A tyrosine on a β-strand, just past a loop of glycine, alanine and proline, is the landmark of this site on CopC, a copper resistance protein from the Rhizobium/Agrobacterium group. The binder is a nanobody. All structures and changes in binding described here come from computation, not from the lab.

Target: MRRLPTTLWAMALGFVIVNAVSAWGDGFENVILSSTKDAKESEATFTTDTPKIFVQAHMTDAVKSGSTVVVSWIAVDTGGAAPPNYKIDEVSLHVILANVIDSALSKPNNGWPVGDYNVVFSVDGAVRETIDFKVK

Starting nanobody: QVQLQESGGGLVQPGGSLRLSCAASGSISGDFFLGWYRQPPGKQREWVATIDSDGTLMYADSVKGRFAISRDNAKNTVYLQMNDLKPEDTAVYYCNAHLSGRDSWGQGTQVTVSS

Numbering runs sequentially along each chain, not by an antibody scheme. Residues numbered 80 to 90 below are the target's; all others, and all mutations, are the binder's.

At the start, framework residue Trp47 lies against the target loop at Ala82, Pro83 and Pro84 and makes a backbone hydrogen bond with Gly80. Thr50 also touches Pro83, while Phe33, His98 and Gly101 meet the strand from Tyr86 to Ile88. Each mutant is built on, and compared with, the baseline: the best design so far.

## Mutant 1: positions 33, 58, 98

Phe33Leu changes a CDR1 residue resting on Tyr86 and Lys87, and Met58Tyr a CDR2 residue grazing Pro83 and Pro84. His98Asn replaces a CDR3 ring that packs against Tyr86 and Ile88 and hydrogen-bonds to Tyr86 and the backbone of Lys87 and Ile88.

My read is a large predicted loss in affinity. No reliable pose emerges. Asparagine may be unable to match histidine's combined packing and bonding, though any of the three mutations could be responsible.

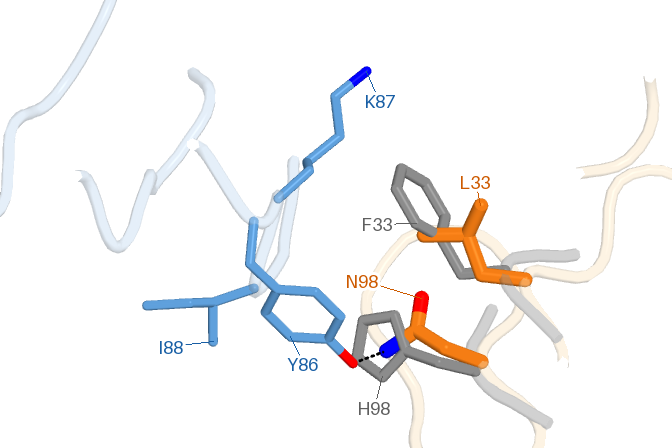
His98Asn and Phe33Leu beside Tyr86, Lys87 and Ile88, with old side chains gray, new ones orange and target residues blue. These views use one predicted model apiece and draw its polar contacts as dashes; a bond that most other predictions lack is treated as absent in the text.

## Mutant 2: positions 33, 96, 98

Phe33Tyr and His98Lys alter both rings contacting Tyr86, and Asn96Lys changes a CDR3 residue that only brushes it.

These render the binder far less potent in the prediction, with no convincing placement. Two added positive charges near Lys87 may be unwelcome.

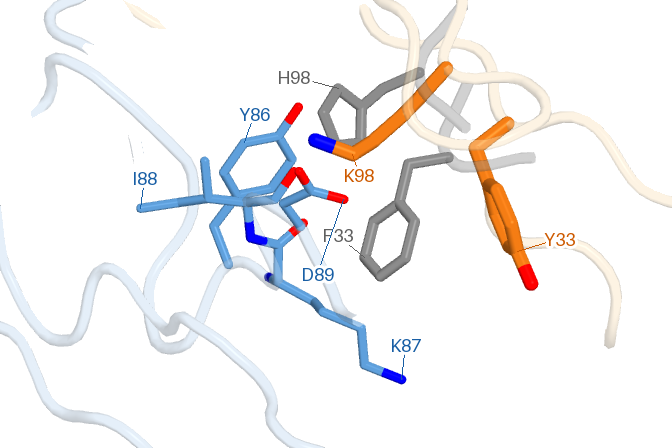
His98Lys and Phe33Tyr overlaid on the baseline pose, near Tyr86, Lys87 and Ile88.

## Mutant 3: positions 98, 100, 101

His98Phe removes the ring's nitrogens. Ser100Arg enlarges a residue skimming Ile88 and Asp89, and Gly101Ser changes one that hydrogen-bonds to Ile88, backbone to backbone.

If these were made, binding would be expected to suffer badly. The pose becomes uncertain, perhaps because phenylalanine cannot supply histidine's side-chain hydrogen bonds.

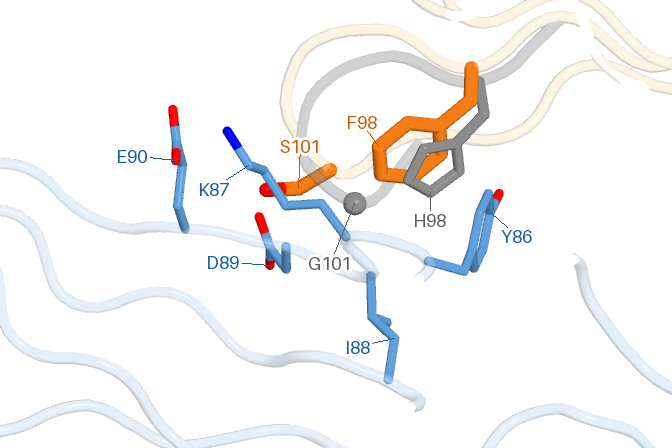
His98Phe and Gly101Ser overlaid on the baseline pose, along Tyr86 to Glu90.

## Mutant 4: positions 32, 54, 58

Phe32Tyr in CDR1 and Asp54Gly in CDR2 change residues without steady target contacts. Met58Arg puts a charge at the edge of Pro83 and Pro84.

This variant is predicted to associate less readily than the baseline, and its placement is unreliable. Prolines offer arginine no countercharge, but the other mutations could also matter by reshaping their loops.

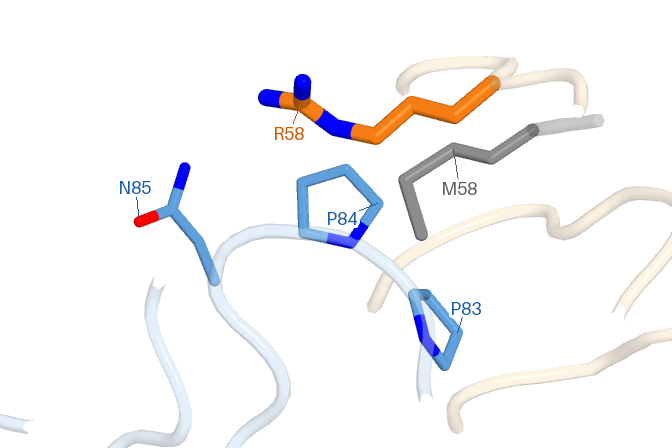
Met58Arg near Pro83, Pro84 and Asn85.

## Mutant 5: positions 58, 100, 101

Met58Ser shortens the side chain near the prolines. Ser100Ile and Gly101Ile add branched bulk where CDR3 meets Ile88.

Here I read a steep drop in predicted affinity, with no dependable pose. Isoleucine permits fewer backbone shapes than glycine, which might strain the turn.

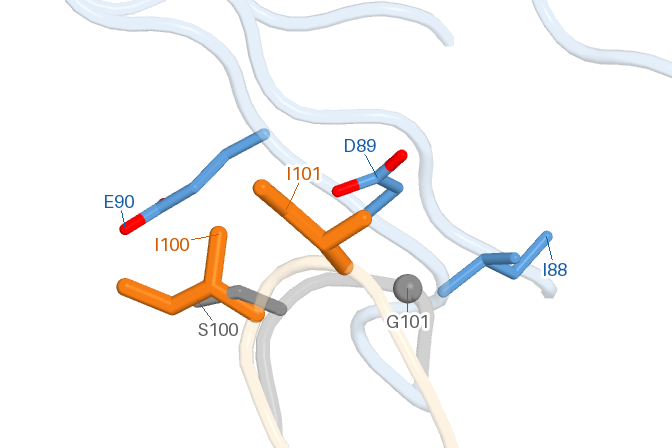
Ser100Ile and Gly101Ile overlaid on the baseline pose, near Ile88, Asp89 and Glu90.

## Mutant 6: positions 32, 58, 99

Met58Trp enlarges a light contact with the prolines, while Phe32Tyr and Leu99Val affect residues that stay off the target.

The trio leaves the modelled binder much less potent and without a settled position. A rigid indole may not fit where flexible methionine does.

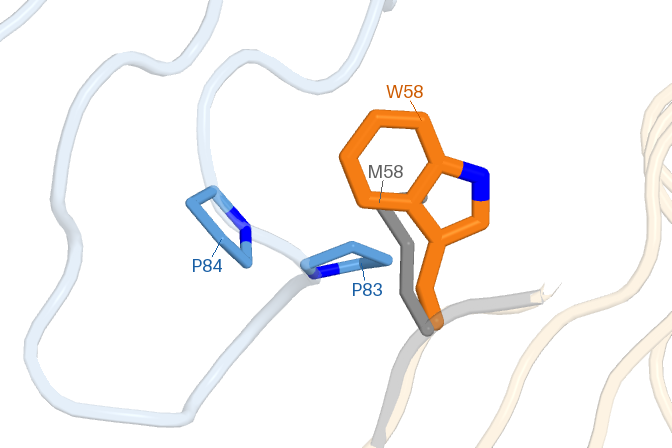
Met58Trp overlaid on the baseline pose, beside Pro83 and Pro84.

## Mutant 7: positions 33, 96, 100

Phe33Lys replaces the ring against Tyr86 and Lys87. Asn96Asp and Ser100Thr modify glancing contacts along the strand.

With these in place, predicted binding is severely compromised and no trustworthy complex forms. Trading nonpolar packing for a positive charge beside Lys87 is a plausible cause.

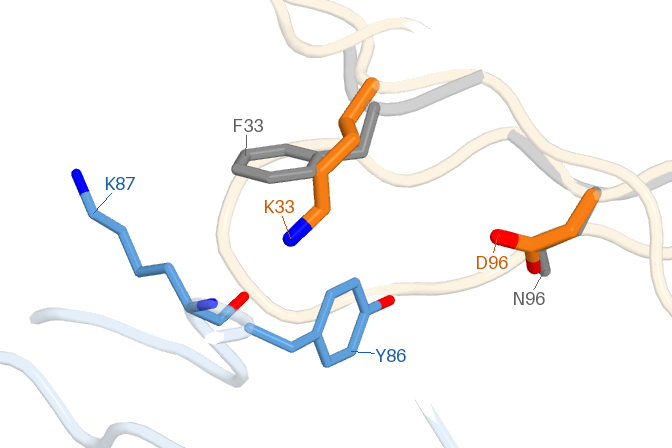
Phe33Lys and Asn96Asp overlaid on the baseline pose, near Tyr86 and Lys87.

## Mutant 8: positions 33, 100, 103

Phe33Trp enlarges the ring on Tyr86. In CDR3, Ser100Arg and Asp103Leu change residues that graze Ile88 and Asp89, and Tyr86, respectively.

The variant is expected to associate far less readily. Its pose is unresolved, so crowding by tryptophan remains only a guess.

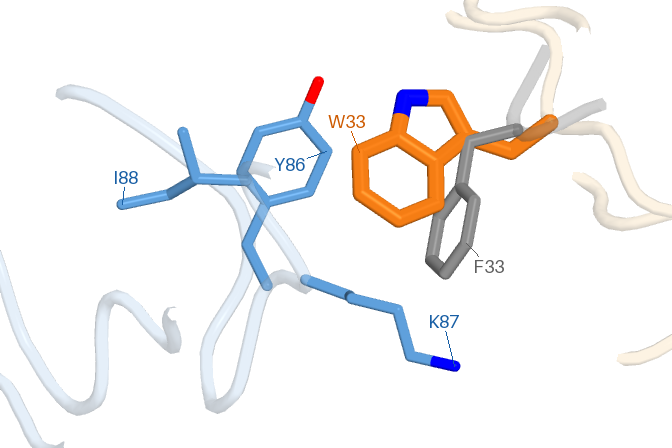
Phe33Trp overlaid on the baseline pose, against Tyr86, Lys87 and Ile88.

## Mutant 9: positions 33, 99, 102

Phe33Leu trims the side chain touching Tyr86 and Lys87. Leu99Val and Arg102Leu change CDR3 residues with no lasting target contact.

My read is a predicted gain in affinity, and all three enter the baseline. Leu33 keeps only the Tyr86 contact, while Val99 and Leu102 remain off the target, so their contacts do not explain the gain. Evidently leucine at 33 can be tolerated, which shifts suspicion in mutant 1 toward the other mutations.

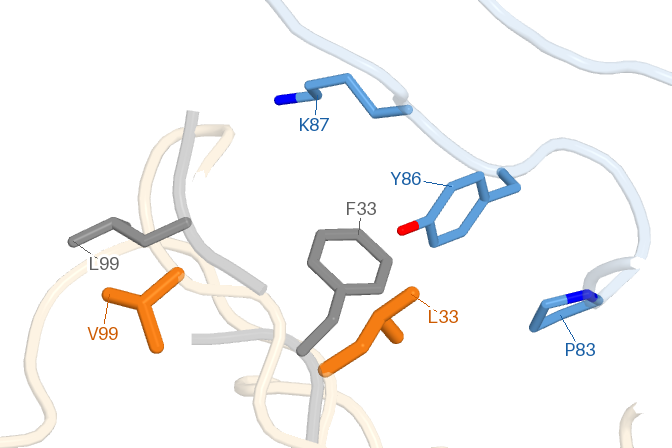
Phe33Leu and Leu99Val with Pro83, Tyr86 and Lys87.

## Mutant 10: positions 31, 100, 101

Asp31Glu lengthens a CDR1 residue that forms a salt bridge with Lys87 in this baseline. Ser100Ile and Gly101Asp change residues that now only skim the strand near Asp89.

Together they render the binder about equally potent in the prediction, and the baseline stands. Ile100 packs against Lys87, Asp89 and Glu90. However, the salt bridge disappears, Asp101 sits near the like-charged Asp89, and His98 loses its bond to Ile88's backbone. Gains and losses may cancel.

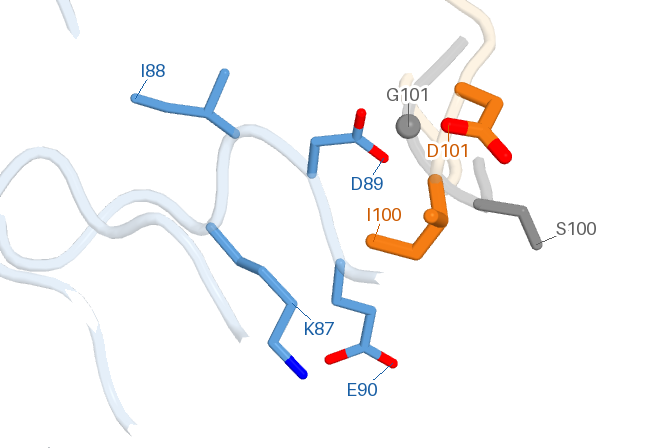
Ser100Ile and Gly101Asp alongside Lys87, Ile88, Asp89 and Glu90.

## Mutant 11: position 33

Leu33Arg alone replaces the nonpolar contact with Tyr86.

If it were made, binding would be predicted to fall sharply, with no credible pose remaining. This mutation is isolated, so the loss belongs to it. Arginine probably brings a long, charged group into a packing site beside Lys87.

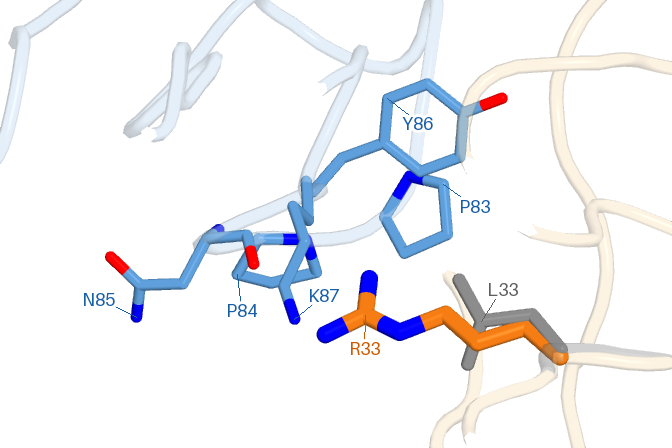
Leu33Arg overlaid on the baseline pose, near Pro83, Tyr86 and Lys87.

## Mutant 12: positions 33, 50, 103

Leu33Pro changes the Tyr86 contact. Thr50Tyr enlarges a CDR2 residue now just reaching Pro83, and Asp103Ser shortens one brushing Tyr86.

The modelled variant associates much less readily and finds no firm placement. Proline may distort the binder's backbone, or tyrosine may crowd Pro83.

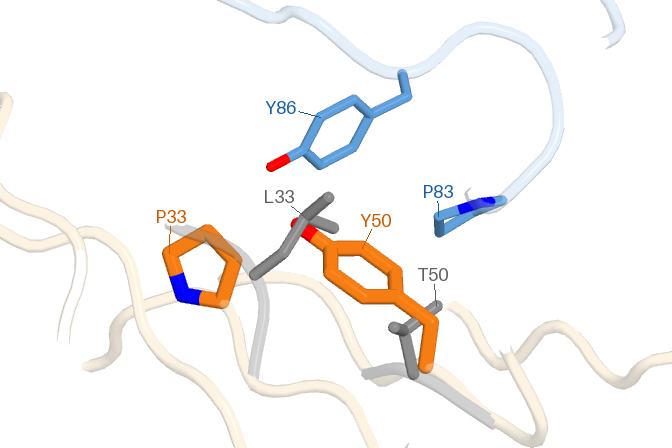
Thr50Tyr and Leu33Pro overlaid on the baseline pose, near Pro83 and Tyr86.

## Mutant 13: positions 31, 33, 50

Asp31Tyr removes the charge paired with Lys87. Leu33Trp and Thr50Trp put indoles at the contacts with Tyr86 and Pro83.

I read this as a major loss of predicted affinity, again with an uncertain pose. Three large rings may overfill the interface.

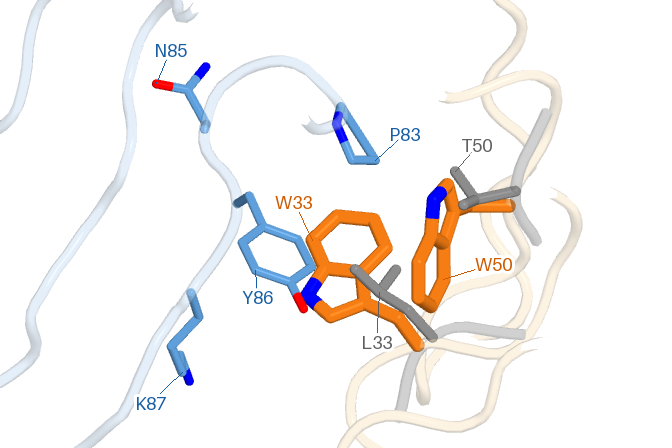
Leu33Trp and Thr50Trp near Pro83, Tyr86 and Lys87.

## Mutant 14: positions 58, 98, 100

His98Gln replaces the ring bonded to Tyr86 and the strand backbone. Met58Leu and Ser100Arg alter faint contacts with the prolines and Asp89.

These make the binder far less potent by prediction, leaving its position in doubt. Glutamine can hydrogen-bond, but perhaps lacks the flat, rigid shape that suits Tyr86.

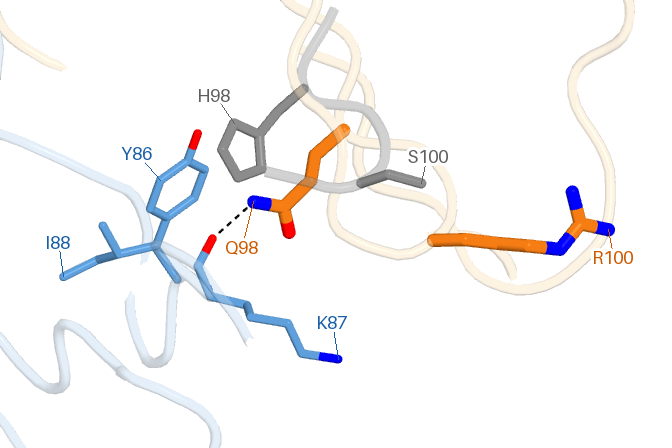
His98Gln and Ser100Arg with Tyr86, Lys87 and Ile88.

## Mutant 15: positions 33, 100, 103

Leu33Arg, at the Tyr86 contact, is joined by Ser100Leu and Asp103Glu, which change residues grazing Asp89 and Tyr86.

Binding would be expected to weaken greatly, and no clear pose appears. Arginine alone had this effect, so its companions apparently cannot compensate.

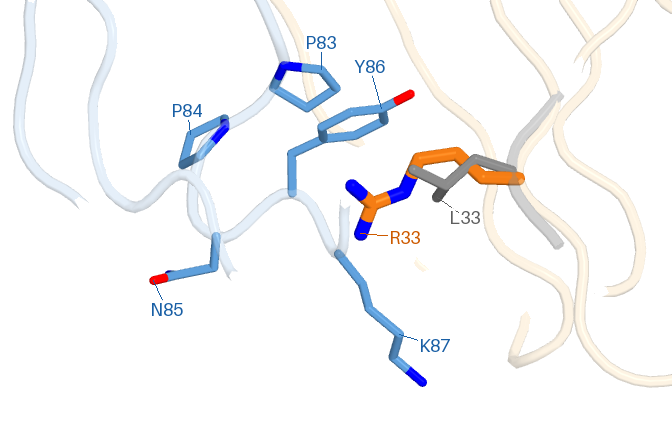
Leu33Arg overlaid on the baseline pose, by the stretch from Pro83 to Lys87.

## Mutant 16: positions 98, 100, 101

His98Phe changes the hydrogen-bonding ring on Tyr86, while Ser100Tyr and Gly101Gln enlarge residues skimming Asp89.

This variant is computed to associate far less readily, without a reliable pose. Positions 100 and 101 tolerated other replacements in mutant 10, which makes the missing histidine the likelier cause.

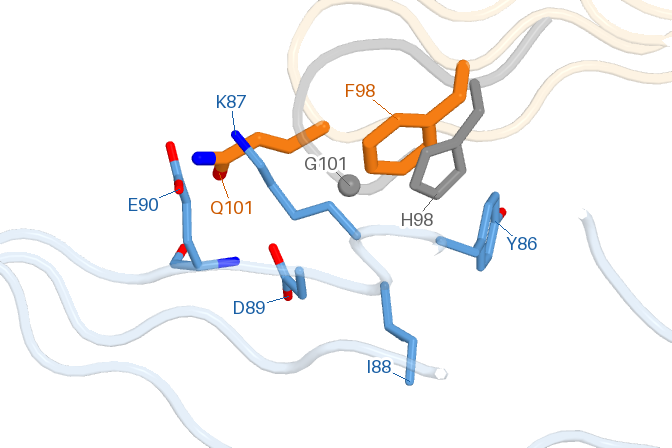
His98Phe and Gly101Gln overlaid on the baseline pose, along Tyr86 to Glu90.

## Mutant 17: position 33

Leu33Tyr alone puts a phenol where leucine packs against Tyr86.

My read is a gain in predicted affinity, and Tyr33 joins the baseline. It packs against both Tyr86 and Lys87 and hydrogen-bonds to Lys87's backbone, presumably through its hydroxyl. This seems to outweigh His98 losing its own bond to that backbone and Asp31 lying near the like-charged Glu90. Tyrosine also appeared in mutant 2, where the two lysines may have masked its value.

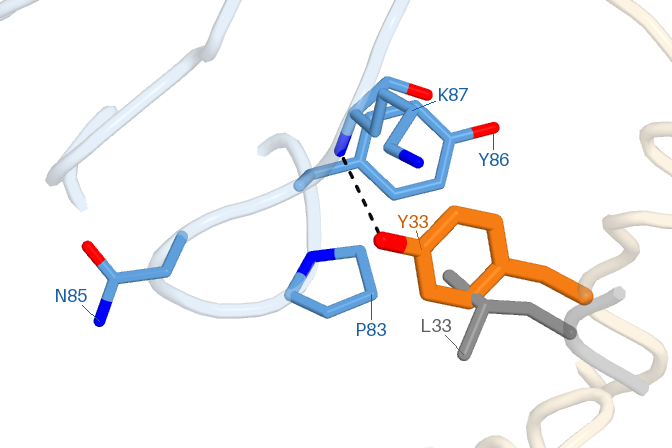
Leu33Tyr with Pro83, Asn85, Tyr86 and Lys87.

## Mutant 18: positions 50, 52, 99

Thr50Val swaps a hydroxyl for a methyl on a residue now resting against Pro83. Asp52Asn in CDR2 and Val99Ile in CDR3 change residues with no steady contact.

They render the binder more potent in the prediction, and all three are kept. Val50 retains the Pro83 contact, Asn52 and Ile99 stay off the target, and Trp47 gains packing against Gly80. A fully nonpolar side chain may suit proline better, though no mutant isolates this effect.

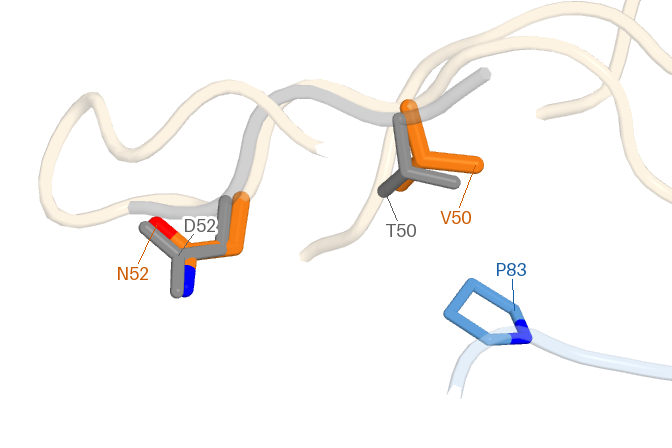
Thr50Val and Asp52Asn near Pro83.

## What this target favors

Mutant 18 is the best design overall, with a confidently modelled interface and predicted binding far better than the start. It carries Phe33Tyr, Thr50Val, Asp52Asn, Leu99Ile and Arg102Leu.

Final nanobody: QVQLQESGGGLVQPGGSLRLSCAASGSISGDFYLGWYRQPPGKQREWVAVINSDGTLMYADSVKGRFAISRDNAKNTVYLQMNDLKPEDTAVYYCNAHISGLDSWGQGTQVTVSS

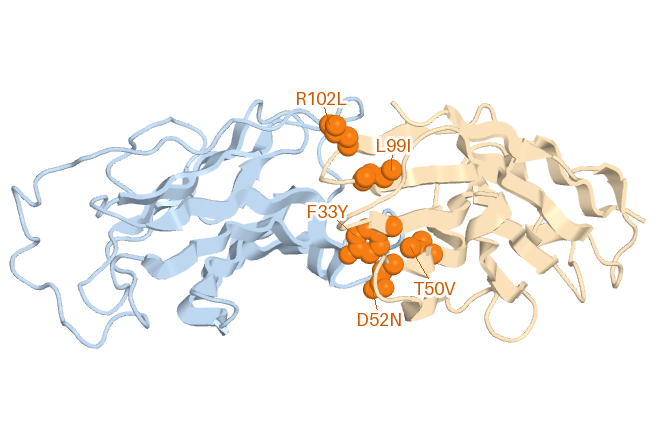
The whole final complex, with the target pale blue, the binder pale orange and side chains that differ from the start as orange spheres.

Along the target strand, the predictions favor rings that both pack and hydrogen-bond: Tyr33 against Tyr86 and Lys87, and His98 bonded to Tyr86 and Ile88's backbone. Asp31 adds a salt bridge with Lys87. Over the proline-rich loop, they favor nonpolar cover from Trp47, a compact Val50 and a flexible Met58.

They argue most directly against arginine at 33. They also discourage lysine, proline or tryptophan there, large aromatics at 50, and replacing His98 or Met58, although those changes were only tested alongside others.